Nanobody variants against a barstar domain-containing protein

The site on this target, a barstar (barnase inhibitor) domain-containing protein from Bacillota, mixes two kinds of chemistry. Aromatic and aliphatic side chains lie beside acidic groups and arginines, so a binder has to cover nonpolar surface while leaving the neighbouring charges either paired or in water. The binder is a 118-residue nanobody (VHH). Nothing here is measured: all structures and all effects on binding are computed predictions.

Target sequence: MNVKFSFDRVAVDRRGFTLEDVYRTIKNLFAAHGFPCISDDGVLAFEDKGHGDDFAVMWDIILSLLRSDWFLDCAASCVWEDENGVEDVLSQARETRRSVRQ

Starting nanobody: QVQLVESGGGLVQAGGSLRLSCAASGFTFSRNPNAWFRRAPGKEREFVAAIGLSGRRTFYTDSVKGRFTISRDHAKNTVSLQMNSLRPEDTAVYYCATLSLVDGYTYWGQGTRVTVSA

Predicted starting complex, target first:
């Protein structure tokens, strides 16, 4: 299982951040739970450790980011991948929130 | 208020089958990830199965692959776990969970007990 992030440089700049600041923040969140960054060449990637609770822990981090205004403003993609395929988490979160709000 | 209620647990002999069900009130399962977890006596809660946002992707821990099937019924607003070829090591309290993309929180049911006798 893995999750990949990318960011909108214009949005990051507009909030007074650097892309490096954003990357460090995401890396620190995952590292606090023992998930090392496996790629940072324009896309941040994190993978499971093969433990039974990795799904729950990784999704708890993802959900916390989806509660953060800076992440929602700055994120370009958040993609979950496993043996069964690829899911566009960020697009679905935005669509779900739009359709529920009336 | 979101409330999840599991049902379908019980006592079954090894090699038997059970179907667990999870009903929601104040929440719609569709367009959110849903999962089943379990906690055996004296152990930490562990992941069992998940169904993705679209309902077309399912994920399983290795020990249940080929034996357990997660499904979602939009019309009934339920998530289910079909458990076949049950083993004594499947004995646990089974919890339904939903990962709400609306508010970014995980919601849990109170659990249903499954006991598999040798």

Numbering is sequential along each chain and follows no antibody scheme. Every mutation is in the binder, whose variable loops are CDR1, CDR2 and CDR3. Each variant is built on the running best and compared with it.

(1) Introducing V102L into the binder greatly raises its predicted affinity. In CDR3, valine lies against target T96 and V100 and makes a backbone hydrogen bond to target R97. Leucine keeps all of this and also packs against R97, while binder S54 gains a backbone hydrogen bond to target E87. The longer side chain probably covers this helical surface more fully. V102L is carried forward.

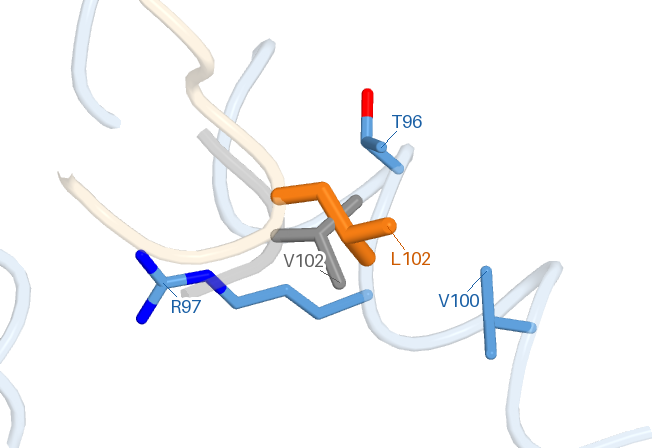
V102L, with the old side chain in gray, the new one in orange, and target T96, R97 and V100 in blue. These views use one predicted model apiece and draw its polar contacts as dashes; the text follows the consensus of the predictions, so the two can differ.

(2) The binder carrying L53V is predicted to underperform the running best by a wide margin. This CDR2 leucine touches target E87, V89 and Q92, and its backbone bonds to E87. Valine reaches only Q92. Binder R31 also loses target Q92, and binder R57 loses its hydrogen bond to the backbone of target N84. With these neighbours, the shorter side chain seems to leave CDR2 poorly supported. Leucine stays.

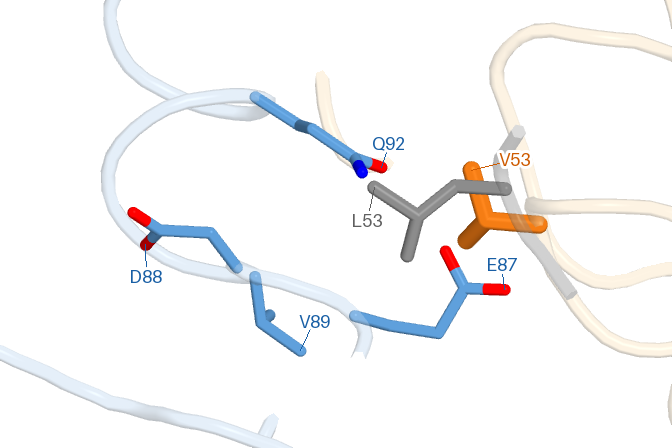
L53V beside target E87, D88, V89 and Q92.

(3) As a variant of the running best, G52L with R57Y is a stronger predicted binder. Both mutations lie in CDR2. Glycine only grazes target E87, whereas leucine meets target F55, W80 and E87. Tyrosine gives up the arginine's bond to the target N84 backbone, stays against N84 and G85, and adds E87. Binder L99 loses its contact with F55. Filling space beside the aromatic rings plausibly helps, but neither mutation is tested alone. Both are carried forward.

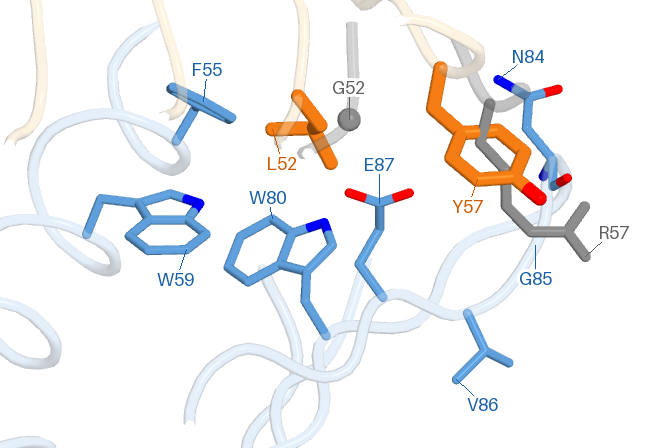
G52L and R57Y with target F55, W80, N84, G85 and E87.

(4) The Y105F variant's predicted grip on the target is looser than before. The mutation removes a hydroxyl from a CDR3 ring, and both tyrosine and phenylalanine rest on target R67. The position becomes less polar, but the contacts do not explain the loss. Tyrosine is retained.

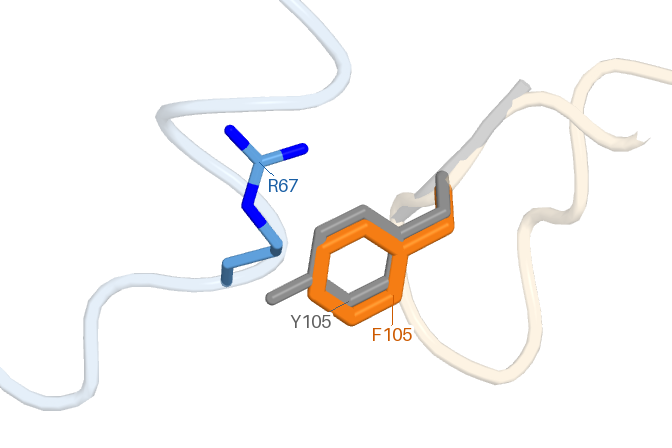
Y105F next to target R67.

(5) The L52M variant is modelled to be about as good a binder as the running best. Methionine meets the same target residues as leucine: F55, W80 and E87. In the binder's framework, E46 gains contact with target G52 and F47 forms a backbone-to-backbone hydrogen bond with it, while binder L53 loses its backbone bond to E87. Nonpolar side chains of similar size appear interchangeable here. Leucine stays.

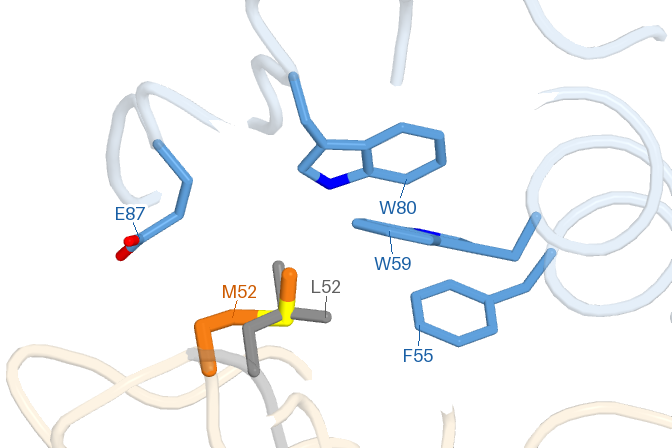
L52M among target F55, W59, W80 and E87.

(6) The G104A variant is predicted to engage the target far less strongly than the running best does. Both residues make a backbone hydrogen bond from CDR3 to target R67. The added methyl group brings contact with target L63 and R67, but binder Y105 no longer rests on R67. The loop may need the small size or backbone freedom of glycine, which is retained.

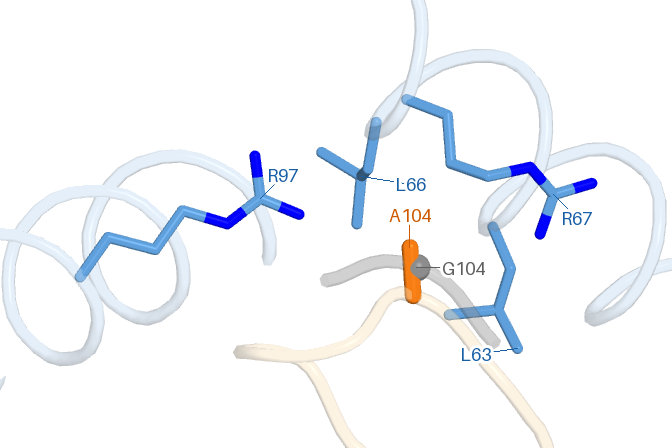
G104A with target L63, L66, R67 and R97.

(7) Introducing P33T and L52F leaves predicted affinity about where it is. The CDR1 proline lies against target W59, whereas threonine finds no lasting partner. Phenylalanine keeps the leucine's contacts with target F55, W80 and E87 and adds W59. The framework gains contacts with target F55 and G52, but binder R31 loses target Q92 and binder L53 loses its backbone bond to E87. The larger ring may make up for the missing proline. Neither mutation is kept.

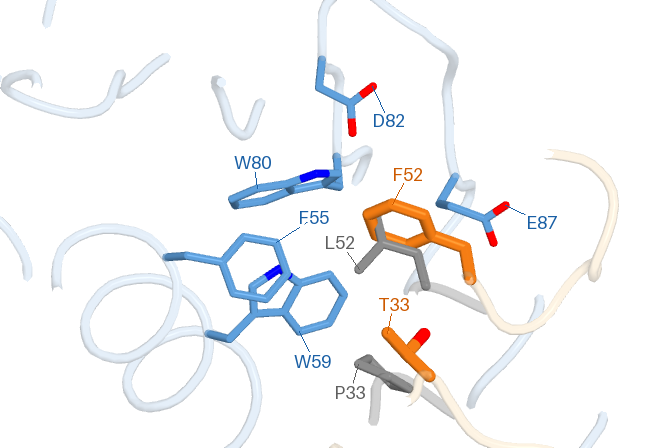
P33T and L52F with target F55, W59, W80, D82 and E87.

(8) The binder carrying L53V and Y57H outperforms the running best in predicted binding. Histidine keeps the tyrosine's contacts with target N84, G85 and E87, adds D82 and V86, and hydrogen-bonds to D82. A compact ring that can donate a hydrogen bond plausibly suits this acidic stretch. Valine again loses the backbone bond to E87, but the leucine it replaces now packs only against target Q92, as valine does. The contrast with variant 2 suggests that the effect of L53V depends on the rest of CDR2. Both mutations are carried forward.

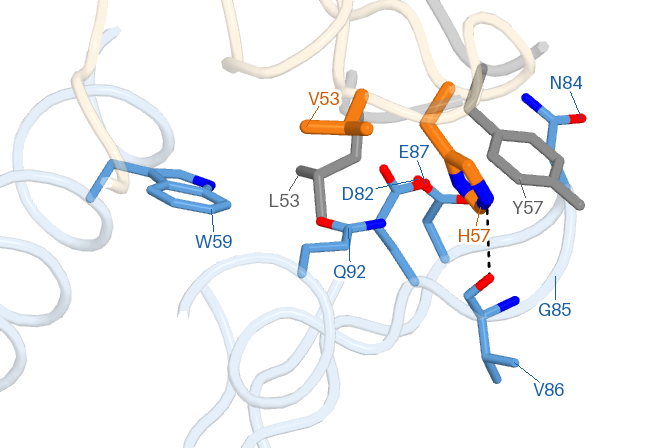
L53V and Y57H with target D82, N84, G85, V86, E87 and Q92.

(9) As a variant of the running best, L99Q with L101S is a much weaker predicted binder. Both CDR3 leucines become polar. Glutamine still touches target W59 and L63, but sets an amide against nonpolar surface. Serine keeps only target A93, losing Q92 and the backbone bond to R97. Binder F37 and F59 also part from target A56 and D82, respectively. Poorer nonpolar burial is a likely cause, though the share of each mutation is unknown. Both leucines stay.

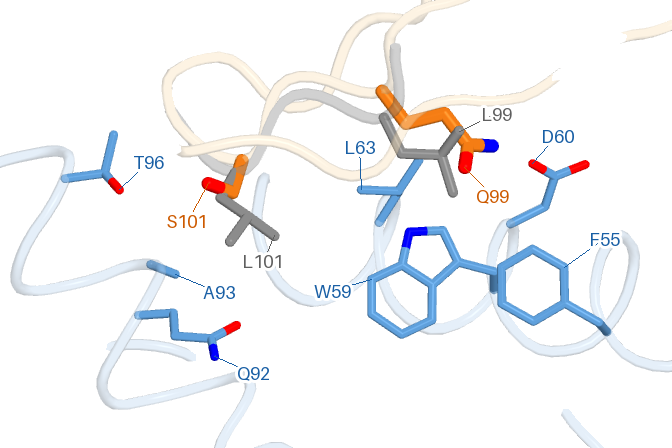
L99Q and L101S with target W59, L63, Q92 and A93.

(10) With H57N and L102A, the variant's computed grip is neither clearly tighter nor looser than before. Asparagine trades the histidine's bond to target D82 for bonds to target E87 and the G85 backbone, and binder T58 gains a backbone bond to target N84. Alanine keeps the backbone bond to target R97 but loses the leucine's packing against T96, R97 and V100. New polar contacts in CDR2 may offset the loss in CDR3. The running best is unchanged.

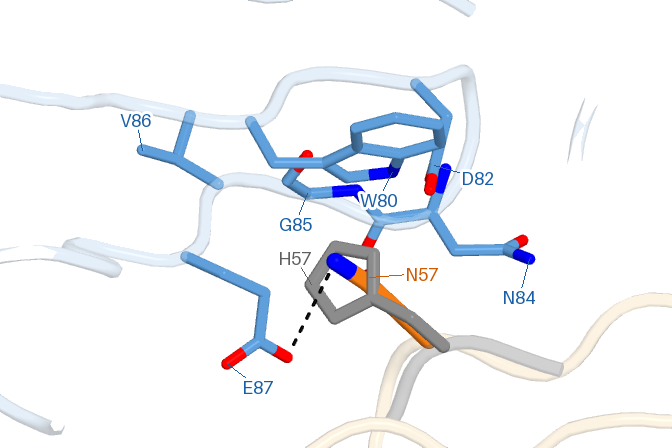
H57N with target D82, N84, G85, V86 and E87.

(11) The L99G variant is predicted to be a far worse binder than the running best. Leucine lies across target W59 and L63, while glycine holds no stable contact. Binder L101 loses its backbone bond to target R97, and binder F37 and F59 again lose target A56 and D82. New framework contacts with target H51, G52 and D53 do not compensate. Leucine probably both covers a nonpolar patch and steadies CDR3, and it is retained.

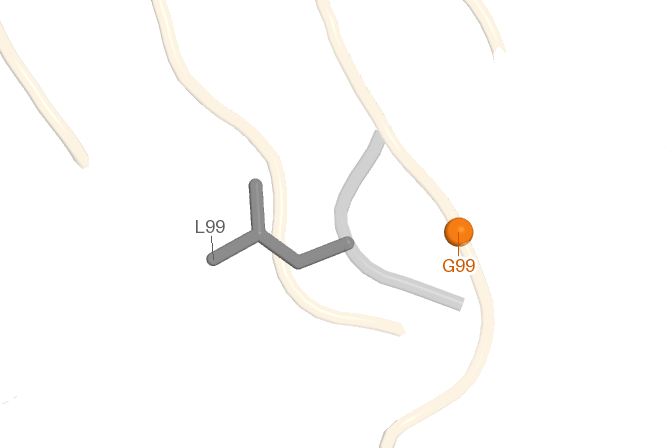
L99G, with the old binder laid onto the new pose and no target residue close enough to draw.

(12) The variant with L101H and L102V is expected to engage the target less strongly than the running best does. Histidine preserves the leucine's contacts with target Q92, A93 and R97 and adds T96. Valine keeps target V100 and its backbone bond to R97, but does not pack against T96 or R97. Variant 1 suggests that shortening residue 102 contributes to the loss; any cost of the more polar histidine cannot be separated. Neither mutation is kept.

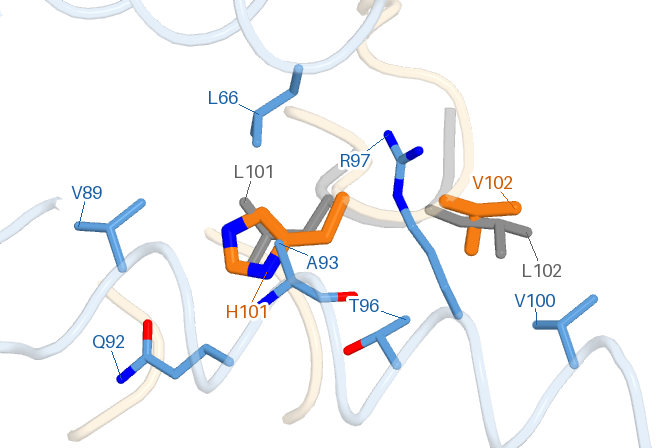
L101H and L102V with target Q92, A93, T96, R97 and V100.

(13) Introducing G104A into the present running best lowers its predicted affinity. Alanine keeps the glycine's backbone bond to target R67 and adds packing against target L63, L66 and R67, this time with binder Y105 still in contact. The contacts therefore do not account for the loss. Two unfavorable results suggest crowding or backbone strain at residue 104, and glycine stays.

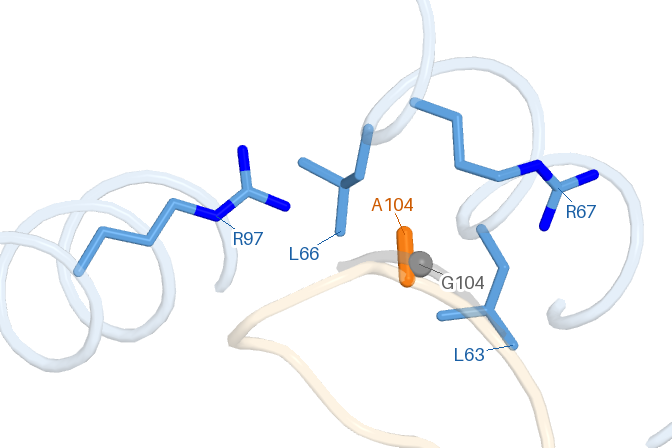
G104A beside target L63, L66, R67 and R97.

(14) The binder carrying A50G and R56H roughly matches the running best in modelled binding. In CDR2, removing the alanine's methyl group leaves only a faint contact with target F55. Arginine merely brushes target N84 and V86, whereas histidine makes a backbone hydrogen bond to N84. Binder L101 also reaches target W59. These changes may be minor or may cancel, and neither mutation is carried forward.

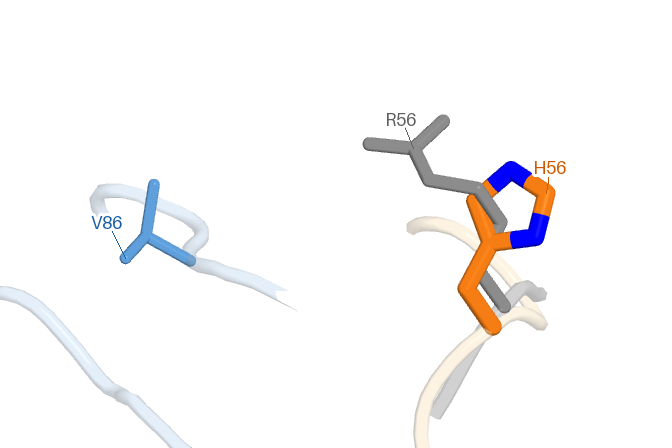
R56H near target V86.

(15) As a variant of the running best, L52K with F59Y is a far weaker predicted binder. Lysine keeps the leucine's contacts with target F55, W59, W80 and E87, and forms a salt bridge with E87. Also in CDR2, tyrosine stays against target M1, F55 and W80 and adds hydrogen bonds to W80 and D82, while binder H57 loses target V86. Drawing a charge out of water into aromatic surroundings may cost more than the salt bridge returns, although this pair does not isolate lysine. Neither mutation is kept.

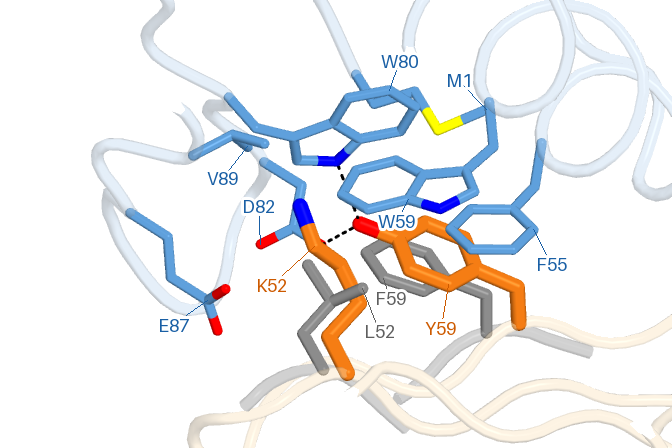
L52K and F59Y with target M1, F55, W59, W80, D82 and E87.

(16) The Y105Q variant's predicted grip is about as tight as before. Tyrosine rests on target R67, while glutamine only skims target L63 and R67, so the ring contact appears dispensable. Given the loss with phenylalanine in variant 4, polarity may matter more than an aromatic ring at this position. The running best keeps tyrosine.

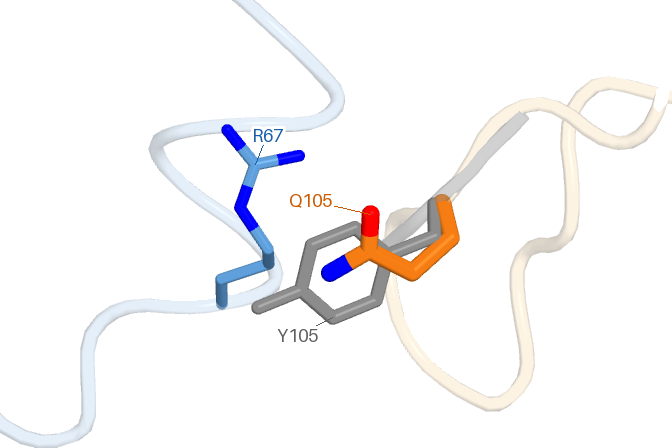
Y105Q next to target R67.

(17) The variant with S54N and F59Y is computed to be about as good a binder as the running best. Asparagine keeps the backbone bond from CDR2 to target E87 but replaces the serine's side-chain bond with packing. Tyrosine again bonds to target W80 and D82, while binder H57 shifts its hydrogen bond from D82 to E87. The polar groups seem largely to exchange partners. Tolerance of F59Y here points to L52K as the likelier liability in variant 15. Neither S54N nor F59Y is kept.

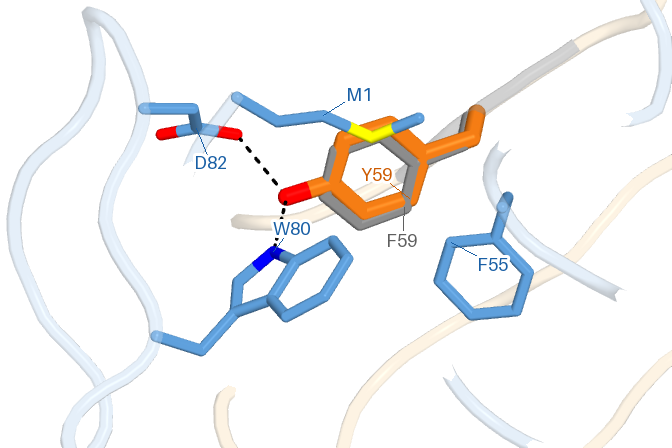
F59Y with target M1, F55, W80 and D82.

(18) The variant with S100I and L101H is predicted to engage the target much less strongly than the running best does. In CDR3, serine scarcely reaches target L63, whereas isoleucine settles against target W59 and A93. Histidine loses the leucine's contacts with target Q92 and A93 and its backbone bond to R97, and only grazes T96. Binder H57 and F59 also lose packing against target D82. Because histidine keeps its contacts in variant 12, the bulkier neighbour may be displacing it here. Both mutations are dropped.

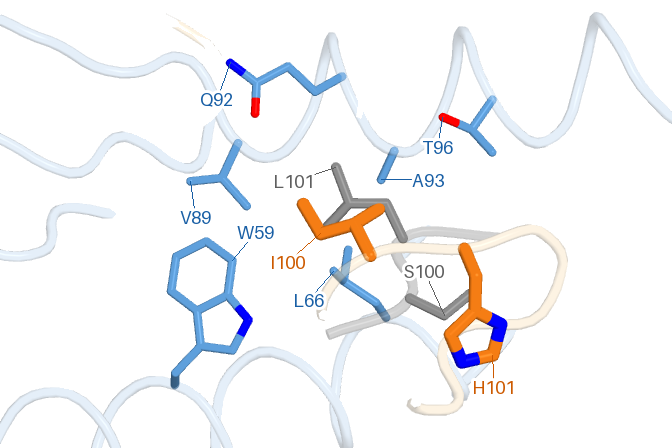
S100I and L101H with target W59, Q92, A93 and T96.

(19) Introducing R56Y into the binder leaves its predicted affinity essentially unchanged. Arginine makes only glancing contact with target N84 and V86, and tyrosine with N84. This CDR2 side chain seems to lie at the rim of the interface, where its chemistry matters little. Arginine stays.

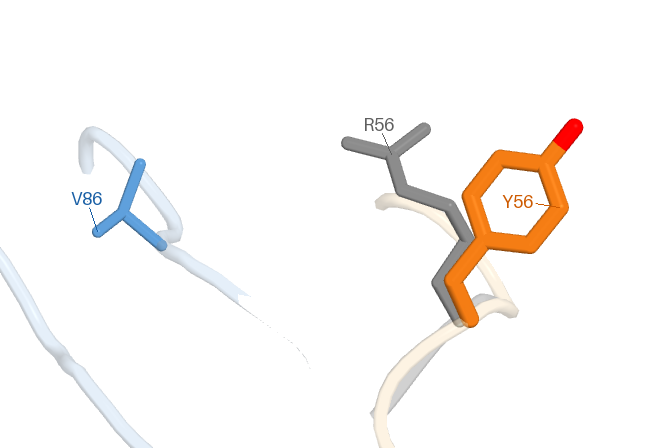
R56Y near target V86.

The best design overall is variant 8. It differs from the start by G52L, L53V, R57H and V102L, and is predicted to bind far better, with a confidently modelled interface.

Final sequence: QVQLVESGGGLVQAGGSLRLSCAASGFTFSRNPNAWFRRAPGKEREFVAAILVSGRHTFYTDSVKGRFTISRDHAKNTVSLQMNSLRPEDTAVYYCATLSLLDGYTYWGQGTRVTVSA

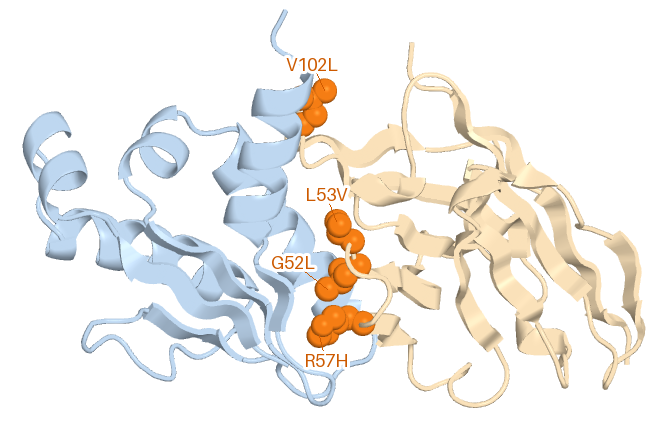
The whole final complex, with the target in pale blue, the binder in pale orange and the side chains that differ from the start as orange spheres.

The predictions favor a binder that covers the target's helices with nonpolar CDR3 side chains: L99 against target W59 and L63, L101 against Q92 and A93, and L102 against T96, R97 and V100. Backbone hydrogen bonds tie this loop to target R67 and R97, and binder position 104 is best left as glycine. Binder P33, F37 and F47 extend the nonpolar cover over target F55, A56 and W59.

In CDR2, the predictions favor a sizeable nonpolar residue at position 52, facing target F55, W59 and W80; leucine and methionine serve alike, and phenylalanine is tolerated alongside P33T. Position 57 appears suited to a compact hydrogen-bonding side chain, such as histidine, near target D82 and E87, and position 59 accommodates phenylalanine or tyrosine. Position 56 is permissive, whereas valine at 53 is acceptable only with suitable neighbours.

The predictions argue against a charge at binder position 52, removal of the side chain at 99, polar replacements at 99 and 101 together, bulk at 100 combined with histidine at 101, alanine at 104 and phenylalanine at 105. An added contact or salt bridge does not by itself improve predicted binding, and the favored designs keep the nonpolar surface covered while directing polar groups to its acidic edge.